# Tuning a nanobody against a bacterial PD-(D/E)XK nuclease domain

The target is a bacterial PD-(D/E)XK nuclease domain-containing protein.

Target sequence: MTPQRSGGTRANLSGNRLERFVSEILEEIDYLYIEPNRFLPMRELEQPIYSRQFETGKSIYGKRRFVDLILYHPRLYPECLAIQCKWQASSGSVEEKYPYEVLSIHQNEYDTIIILDGGGYSAGAKQWLTNQSGKNRLKHVFNQGEFANYTNRGNLG

Starting nanobody, numbered sequentially along the chain: QVQLVESGGGLVQAGGSLRLSCAASGFTFSISLSYWYRQAPGKEREWVAAINNRNGLTRYADSVKGRFTISRDNAKNTVYLQMNSLKPEDTAVYYCNVAVKLSGGRTRDYWGQGTQVTVSA

Folding the sequences together gives this model.
């Protein structure tokens, strides 16, 4: 049975764009897609793998929390790396959730990169989120181009 | 045209053994990962075993650990599942699934048509 991919829904086309962008980069550098329920056990095969919509535990309010992508690399990320994709085309309530996301990241067991794009966030929200980069579990906050450059330098393999 | 052909299924009494084979053809690169899945009537397809064809490392579902062994022969592009100590609950259609890295860098996922295994009490 082939893994079902998210996507094709009209309700989240911009979020699907960033997830597809990341997925395409990962597959270009030999990461294989694995369904979320098989991701952790398959790390024992020592093959770079990734999954999507992966449950990482609970948010700061105790709700089930999912990351957009998670990856494993036997050498570079043996404890995995989560990637959260934030597309915001206009200002509004979405950026009010950035502190909630960062606090929730700090509670989870996975180092995390946030990819933020779309251009609609306020300068203050972007600056605040960028300033969280490198603290605890939040390793980087990138836009789409910065993530591409990061991967081109071999940081994901 | 990539093709996966499973064989080796059949009817066996509980406690018996079967060896399944999955022969892959129609590509120019080696298989990266190989899997066996199974689907019992009225149930969802479930993963059974996996092998990294490159390094030989294996992983098994808890329900089959110690009884089933996955292996591969890369020269023949064939994956095997040795099933020992079979139980009636192992009755299912067994499917081979492989990941292949094709020319141009893309990895493709291929499935066989399945082979029936029936374990009688």
């Amino acid at each position: 049975m082939t893994p079902q991919r998210s996507g094709g829904t009209r309700a989240n086309l911009s979020g699907n764009r960033l997830e597809r962008f990341v997925s395409e980069i990962l597959e270009e550098i030999d990461y294989l897609y694995i369904e979320p329920n098989r991701f952790l056990p398959m790390r024992e095969l020592e093959q770079p793998i990734y999954s999507r919509q992966f449950e990482t535990g609970k948010s700061i309010y105790g709700k089930r929390r999912f990351v957009d992508l998670i990856l494993y690399h036997p050498r570079l990320y043996p404890e995995c790396l989560a990637i959260q994709c934030k597309w915001q085309a206009s200002s509004g309530s979405v950026e009010e959730k950035y502190p909630y996301e960062v606090l929730s990241i700090h509670q989870n067991e996975y180092d995390t990169i946030i990819i933020l794009d779309g251009g609609g966030y306020s300068a203050g929200a972007k600056q605040w989120l960028t300033n969280q980069s490198g603290k605890n579990r939040l390793k980087h906050v990138f836009n789409q181009g910065e993530f591409a450059n990061y991967t081109n330098r071999g940081n994901l393999g | 045209q990539v093709q996966l052909v499973e064989s080796g299924g059949g009817l066996v009494q509980a406690g018996g053994s079967l060896r399944l084979s999955c022969a892959a053809s129609g590509f120019t690169f080696s298989i990266s990962l190989s899997y066996w899945y199974r689907q019992a009537p009225g149930k969802e397809r479930e993963w059974v075993a996996a092998i990294n064809n490159r390094n030989g490392l294996t992983r098994y579902a808890d329900s089959v650990k110690g009884r089933f062994t996955i292996s591969r022969d890369n020269a023949k592009n064939t994956v095997y599942l040795q099933m020992n100590s079979l139980k009636p609950e192992d009755t299912a259609v067994y499917y081979c699934n492989v990941a292949v890295k094709l020319s141009g860098g893309r990895t493709r996922d291929y499935w066989g048509q399945g082979t029936q295994v029936t374990v009688s009490a």

Every structure and binding outcome here is a computational prediction, and none comes from an assay.

## 1. L102D

For L102D, the prediction is improved binding relative to the starting sequence. Neither leucine nor aspartate at this CDR3 position keeps a steady contact with the target, but the pose shifts. The neighboring binder residue Lys101 moves its salt bridge from the target's Asp30 to Glu27, hydrogen-bonds to the Tyr31 backbone and settles against Leu32. Any benefit is probably indirect, through the placement of the loop. This mutant becomes the parent sequence.

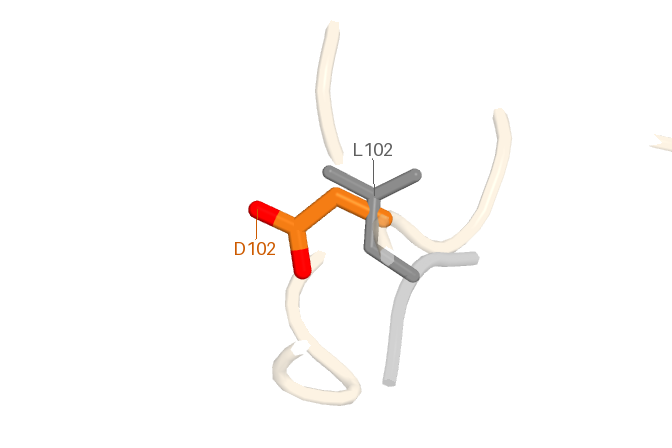
L102D with the old binder laid onto the new pose and no target residue near enough to draw; close-ups show old side chains in gray, new ones in orange and target residues in blue. The close-ups each come from a single predicted structure, whose polar contacts are dashed; the description keeps to bonds found in a majority of the models.

## 2. L33A

Given L33A, the mutant is expected to fall far short of the parent sequence in binding. The binder's Leu33, in CDR1, rests against the target's Leu32, Leu45 and Gln47. With alanine there, no reliable complex emerges. A methyl group is probably too small to fill this largely hydrophobic spot, and the leucine stays.

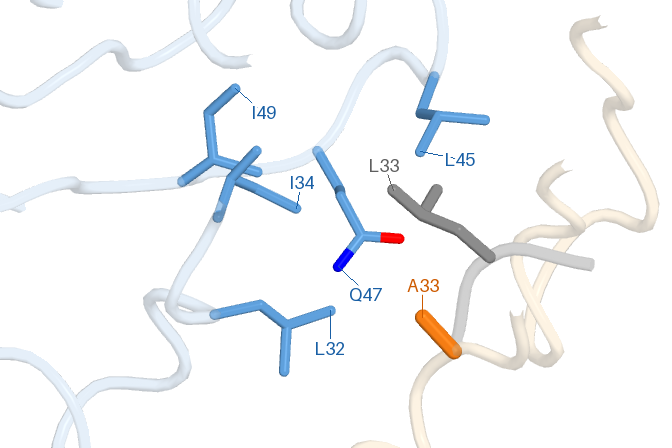
L33A with target residues Leu32, Ile34, Leu45, Gln47 and Ile49.

## 3. N52V

N52V may render the binder much less potent than the parent sequence, according to the prediction. Asn52, in CDR2, hydrogen-bonds to the backbone of the target's Leu45. Valine is similar in size but has no polar side-chain group to make that bond, which may be why its placement on the target becomes uncertain. The mutation is dropped.

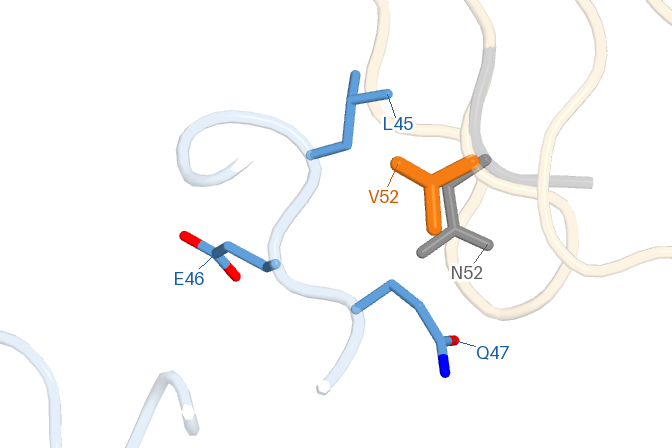
N52V laid onto the parent's pose, with target residues Leu45, Glu46 and Gln47.

## 4. L57N + R59L

L57N + R59L, applied to CDR2, yields a looser predicted binder than the parent sequence. Leu57 lies against the target's Leu45 and Glu46, while Asn57 keeps touching Leu45 and hydrogen-bonds to Glu46 and the Glu44 backbone. Leu59 spreads over the target's Pro41, Met42, Glu44 and Leu45, but cannot reproduce Arg59's salt bridge with Glu44.

Elsewhere, the binder's Trp47 loses the target's Met42, and its Thr107 loses Tyr33. The missing salt bridge is a plausible cost, though the two mutations cannot be judged separately. Neither is kept.

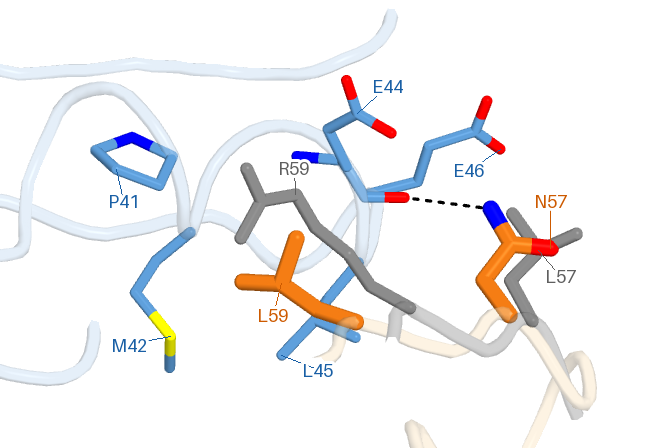
L57N + R59L with target residues Pro41, Met42, Glu44, Leu45 and Glu46.

## 5. N52L

Here's the takeaway for N52L: predicted binding deteriorates sharply from the parent sequence. Leucine might seem a natural partner for the target's Leu45, but the binder's Asn52 bonds to that residue's polar backbone, which a hydrocarbon side chain cannot do. The mutant has no dependable binding mode, so Asn52 remains.

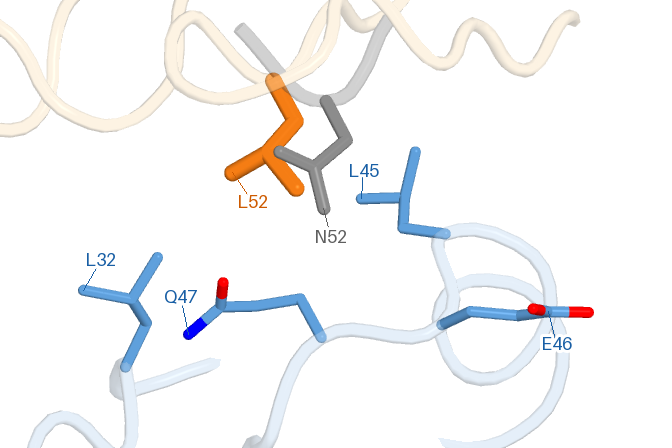
N52L with target residues Leu32, Leu45, Glu46 and Gln47.

## 6. S32I + L57R

The computed call on S32I + L57R is improved binding relative to the parent sequence. In CDR1, Ser32 only grazes the target's Leu32, whereas isoleucine sits against both Leu32 and Gln47. In CDR2, Arg57 preserves the old leucine's contacts with the target's Leu45 and Glu46 and adds a salt bridge to Glu46.

Arginine suits such a site because its long stem can lie along a hydrophobic neighbor while its tip pairs with an acid. Either mutation could account for the gain, and both join the parent sequence.

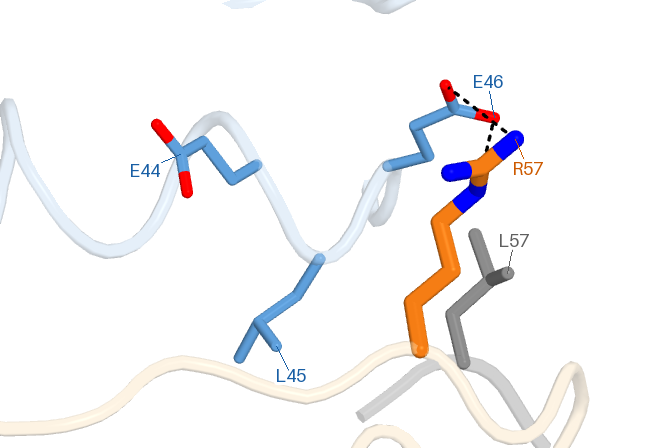
L57R with target residues Glu44, Leu45 and Glu46.

## 7. T58S + R106S

With T58S + R106S, the mutant is expected to bind less well than the parent sequence. CDR2 position 58 merely brushes the target's Leu45 as either threonine or serine. In CDR3, Arg106 leans on the target's Glu24 and forms a salt bridge with it, while Ser106 only skims Glu27. Losing the charge pair is the likelier explanation, although it is not tested alone. Both mutations are set aside.

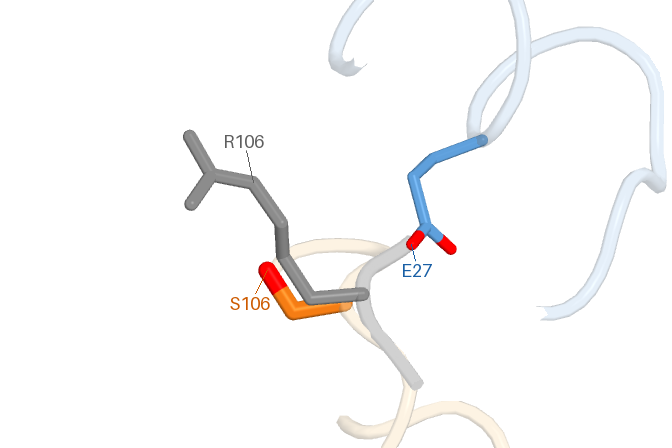
R106S with the old binder laid onto the new pose, beside target residue Glu27.

## 8. N55S

N55S is predicted to leave the binder far less potent than the parent sequence. Like Asn52, CDR2's Asn55 hydrogen-bonds to the backbone of the target's Leu45. Serine is polar too, but it is shorter and hardly reaches Leu45.

The binder's Arg54 also loses its hydrogen bond to the target's Gln47, and Tyr37 replaces Trp47 against the target's Arg38. The asparagine's reach seems to help hold CDR2 in place, and it is retained.

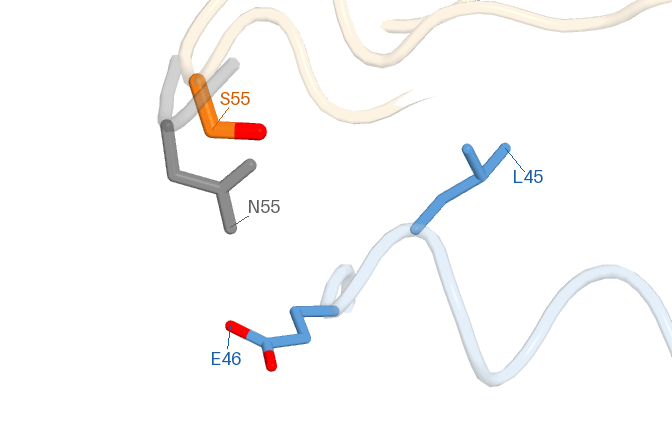
N55S with target residues Leu45 and Glu46.

## 9. I32L + T107L

Applied to the parent sequence, I32L + T107L gives a looser binder in the model. Leucine at binder position 32 still meets the target's Leu32 but lets go of Gln47. In CDR3, Thr107 hydrogen-bonds to the target's Glu27 through backbone and side chain, bonds to the Tyr33 backbone and touches Leu32. Leu107 keeps only packing against Glu27 and Leu32.

The binder's Lys101 swaps its bonds to Glu27 for a salt bridge with Asp30, Arg54 loses its own bridge to Asp30, and Ala99 gains contact with the target's Leu32. The disrupted polar network may explain the decline, but either mutation could contribute. The parent sequence is unchanged.

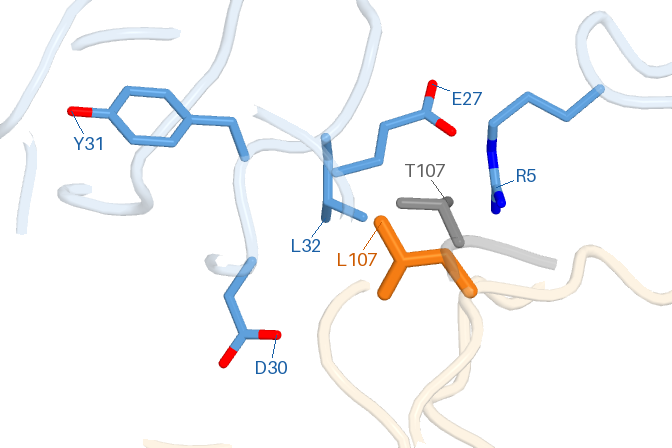
T107L with the old binder laid onto the new pose, among target residues Arg5, Glu27, Asp30, Tyr31 and Leu32.

## 10. N52W

The takeaway for N52W is that computed binding falls far below that of the parent sequence. The binder gives up Asn52's hydrogen bond to the target's Leu45 backbone, and no convincing arrangement replaces it. Tryptophan can donate a hydrogen bond, but its bulky ring probably cannot present the donor where the small amide does. It is not adopted.

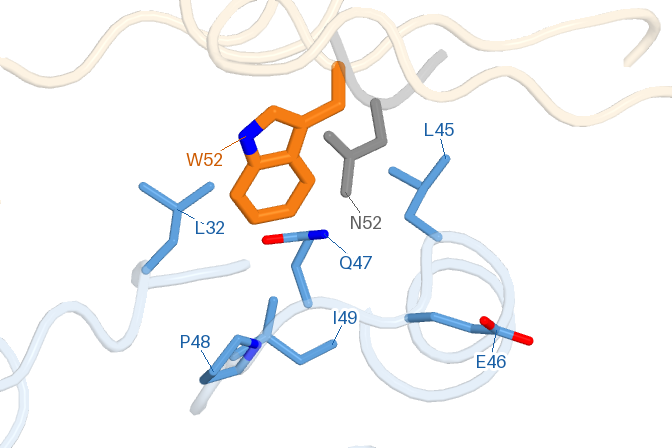
N52W with target residues Leu32, Leu45, Glu46, Gln47, Pro48 and Ile49.

## 11. N52G

For N52G, the predicted verdict is greatly weakened binding relative to the parent sequence. Glycine has no side chain to bond with the target's Leu45 backbone, and the complex again becomes uncertain. Crowding alone therefore cannot explain the results at binder position 52. Valine, leucine, tryptophan and glycine all lack asparagine's amide, which points to that group as the requirement. Asn52 stays.

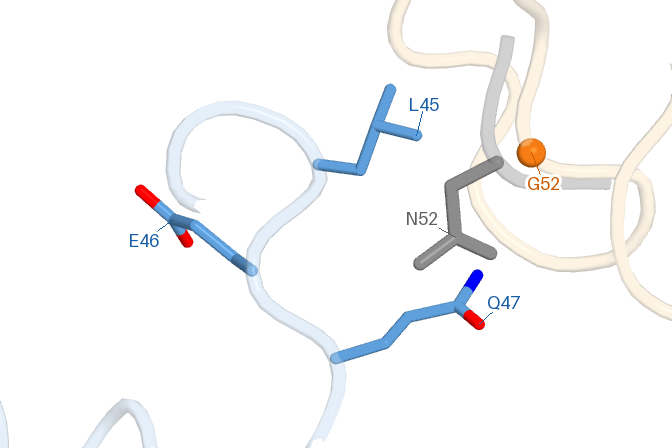
N52G with target residues Leu45, Glu46 and Gln47.

## 12. R59Y

Given R59Y, binding is expected to trail the parent sequence by a wide margin. In this parent, CDR2's Arg59 lies along the target's Glu44, forms a salt bridge with it and hydrogen-bonds to the Pro41 backbone. The tyrosine mutant cannot be placed with confidence. As with the earlier leucine, an uncharged side chain seems a poor substitute beside this glutamate, so arginine is kept.

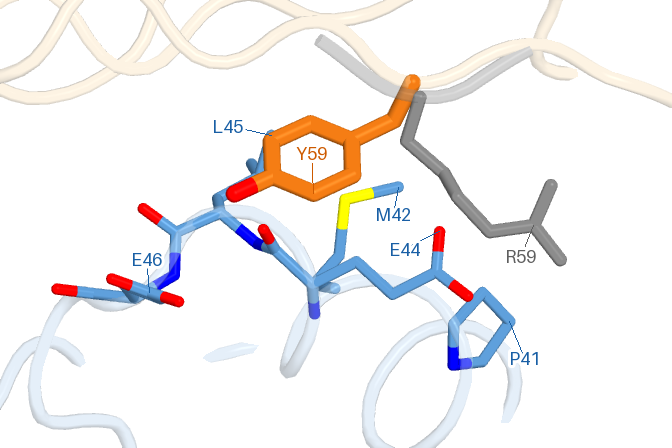
R59Y laid onto the parent's pose, with target residues Pro41, Met42, Glu44, Leu45 and Glu46.

## 13. T107S

T107S may make the binder more potent than the parent sequence, the model suggests. Serine retains threonine's hydroxyl and its hydrogen bonds to the target's Glu27 and Tyr33 backbone. Without the methyl group, this CDR3 residue rests on the target's Tyr33 instead of Leu32.

The binder's Ala99 now touches the target's Leu32, Arg57 bonds to the Glu44 backbone, and Tyr37 takes over from Trp47 against Arg38. A smaller hydroxyl-bearing residue may let the loop seat more comfortably. Ser107 enters the parent sequence.

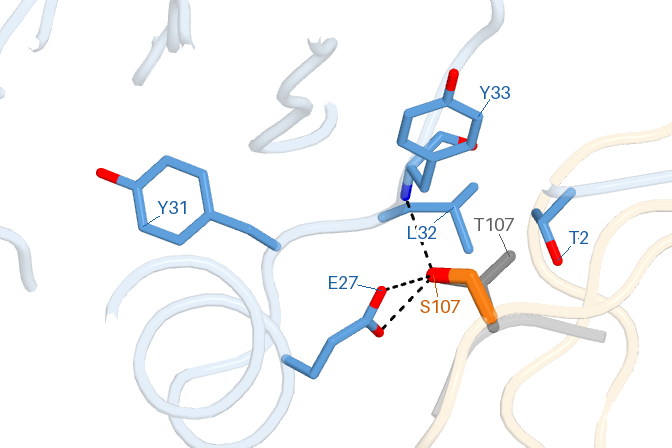
T107S with target residues Thr2, Glu27, Tyr31, Leu32 and Tyr33.

## 14. S107E

S107E, introduced into the new parent sequence, yields a much looser predicted binder. Ser107 fits against the target's Tyr33 and hydrogen-bonds to its backbone and to Glu27. Glutamate would bring a longer, negatively charged side chain next to that acid, and no trustworthy complex results. Repulsion and bulk could both play a part. The serine remains.

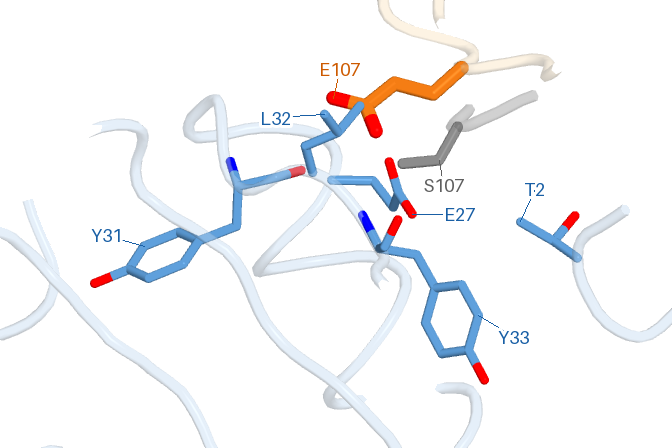
S107E laid onto the parent's pose, with target residues Thr2, Glu27, Tyr31, Leu32 and Tyr33.

## 15. G104S

Here's the takeaway for G104S: predicted binding holds roughly steady against the parent sequence. Neither glycine nor serine at this CDR3 position makes lasting contact with the target, so the added hydroxyl apparently has little to gain or disturb. The parent sequence keeps its glycine.

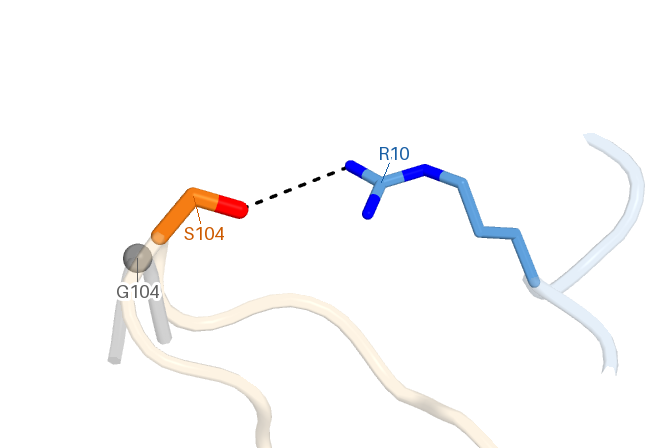
G104S with the old binder laid onto the new pose, near target residue Arg10.

## 16. D109E

The call on D109E is stronger predicted binding than the parent sequence. Asp109, in CDR3, scarcely reaches the target's Arg38. Glutamate carries the same charge one methylene farther out and forms a salt bridge with it. The binder's Tyr37 stops packing against Arg38, but the new charge pair appears to outweigh that loss. Glu109 is carried forward.

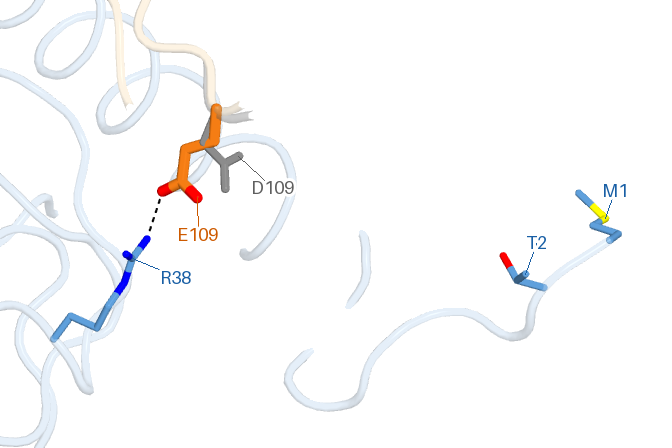
D109E with target residues Met1, Thr2 and Arg38.

## 17. R59F + S107K

With R59F + S107K, the mutant is expected to fall well below the parent sequence in binding. Phenylalanine removes the charge that pairs CDR2's Arg59 with the target's Glu44. Lysine removes the hydroxyl that CDR3's Ser107 offers to Glu27 and the Tyr33 backbone. Although lysine's charge could complement Glu27, the model finds no credible fit for this mutant. Either mutation might be responsible, and neither is retained.

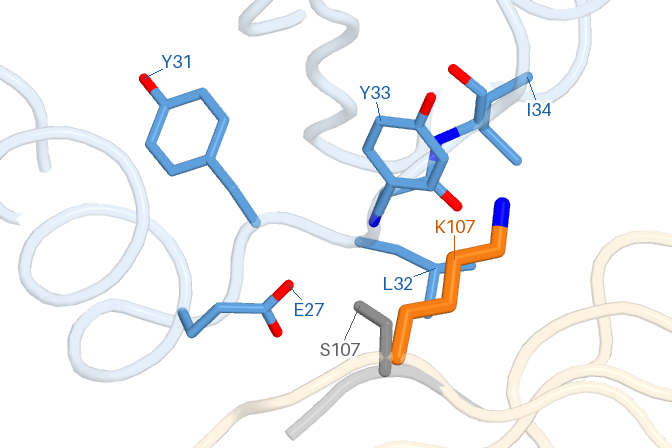
S107K laid onto the parent's pose, with target residues Glu27, Tyr31, Leu32, Tyr33 and Ile34.

## 18. R54L + G105S

R54L + G105S may leave the binder less potent than the parent sequence, by this prediction. CDR2's Arg54 forms a salt bridge with the target's Asp30 and a hydrogen bond with Gln47, whereas Leu54 has no steady partner. In CDR3, Gly105 grazes the target's Glu27, and serine only adds a faint touch on Glu28. Losing the arginine looks like the larger cost, though the pair is only tested together. Both are discarded.

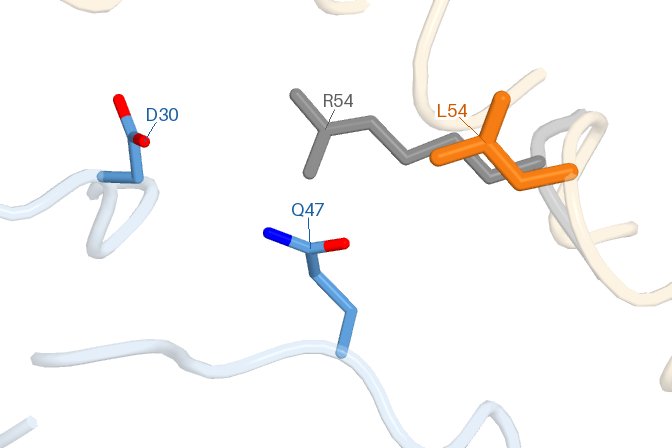
R54L with target residues Asp30 and Gln47.

## The best design and what this target wants

The best design is mutant 16, which combines S32I + L57R + L102D + T107S + D109E. It is predicted to bind far better than the starting nanobody, with a confidently modelled interface.

Final sequence: QVQLVESGGGLVQAGGSLRLSCAASGFTFSIILSYWYRQAPGKEREWVAAINNRNGRTRYADSVKGRFTISRDNAKNTVYLQMNSLKPEDTAVYYCNVAVKDSGGRSREYWGQGTQVTVSA

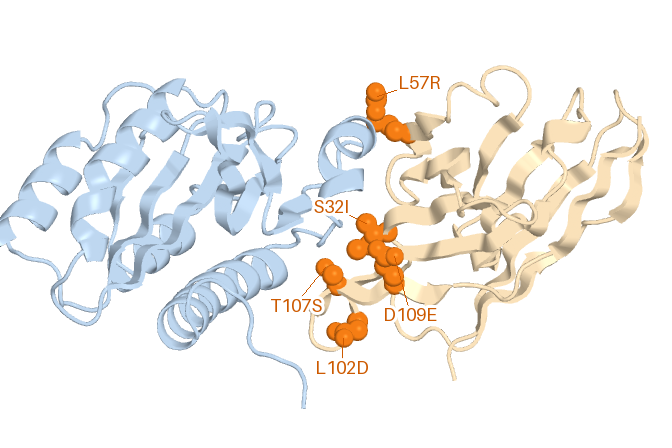
The whole final complex, with the target in pale blue, the binder in pale orange and side chains that differ from the start as orange spheres.

The predictions favor hydrophobic cover for the target's Leu32, Leu45 and Met42. The binder's Leu33 spans the two leucines, with Ile32 and Ala99 also meeting Leu32, while Tyr35, Trp47 and Ala50 lie against Met42.

They also favor precise hydrogen bonding. The binder's Asn52 and Asn55 hold the backbone of the target's Leu45, and every replacement tried at either position sharply lowers predicted binding. Binder position 107 does best with a small hydroxyl-bearing side chain, serine ahead of threonine, between the target's Glu27 and Tyr33.

Around these contacts, the favored binder matches the target's charges. Its Arg54 pairs with Asp30, Arg57 with Glu46, Arg59 with Glu44 and Lys101 with Glu27, and Arg106 is probably worth keeping near Glu24. The target's Arg38 calls for an acid with enough reach, supplied by the binder's Glu109. Aspartate is preferred to leucine at binder position 102, despite making no steady contact.

The predictions argue against shrinking the binder's Leu33 to alanine, replacing Asn52 or Asn55, putting long or bulky side chains at position 107, and trading salt-bridging arginines for uncharged residues.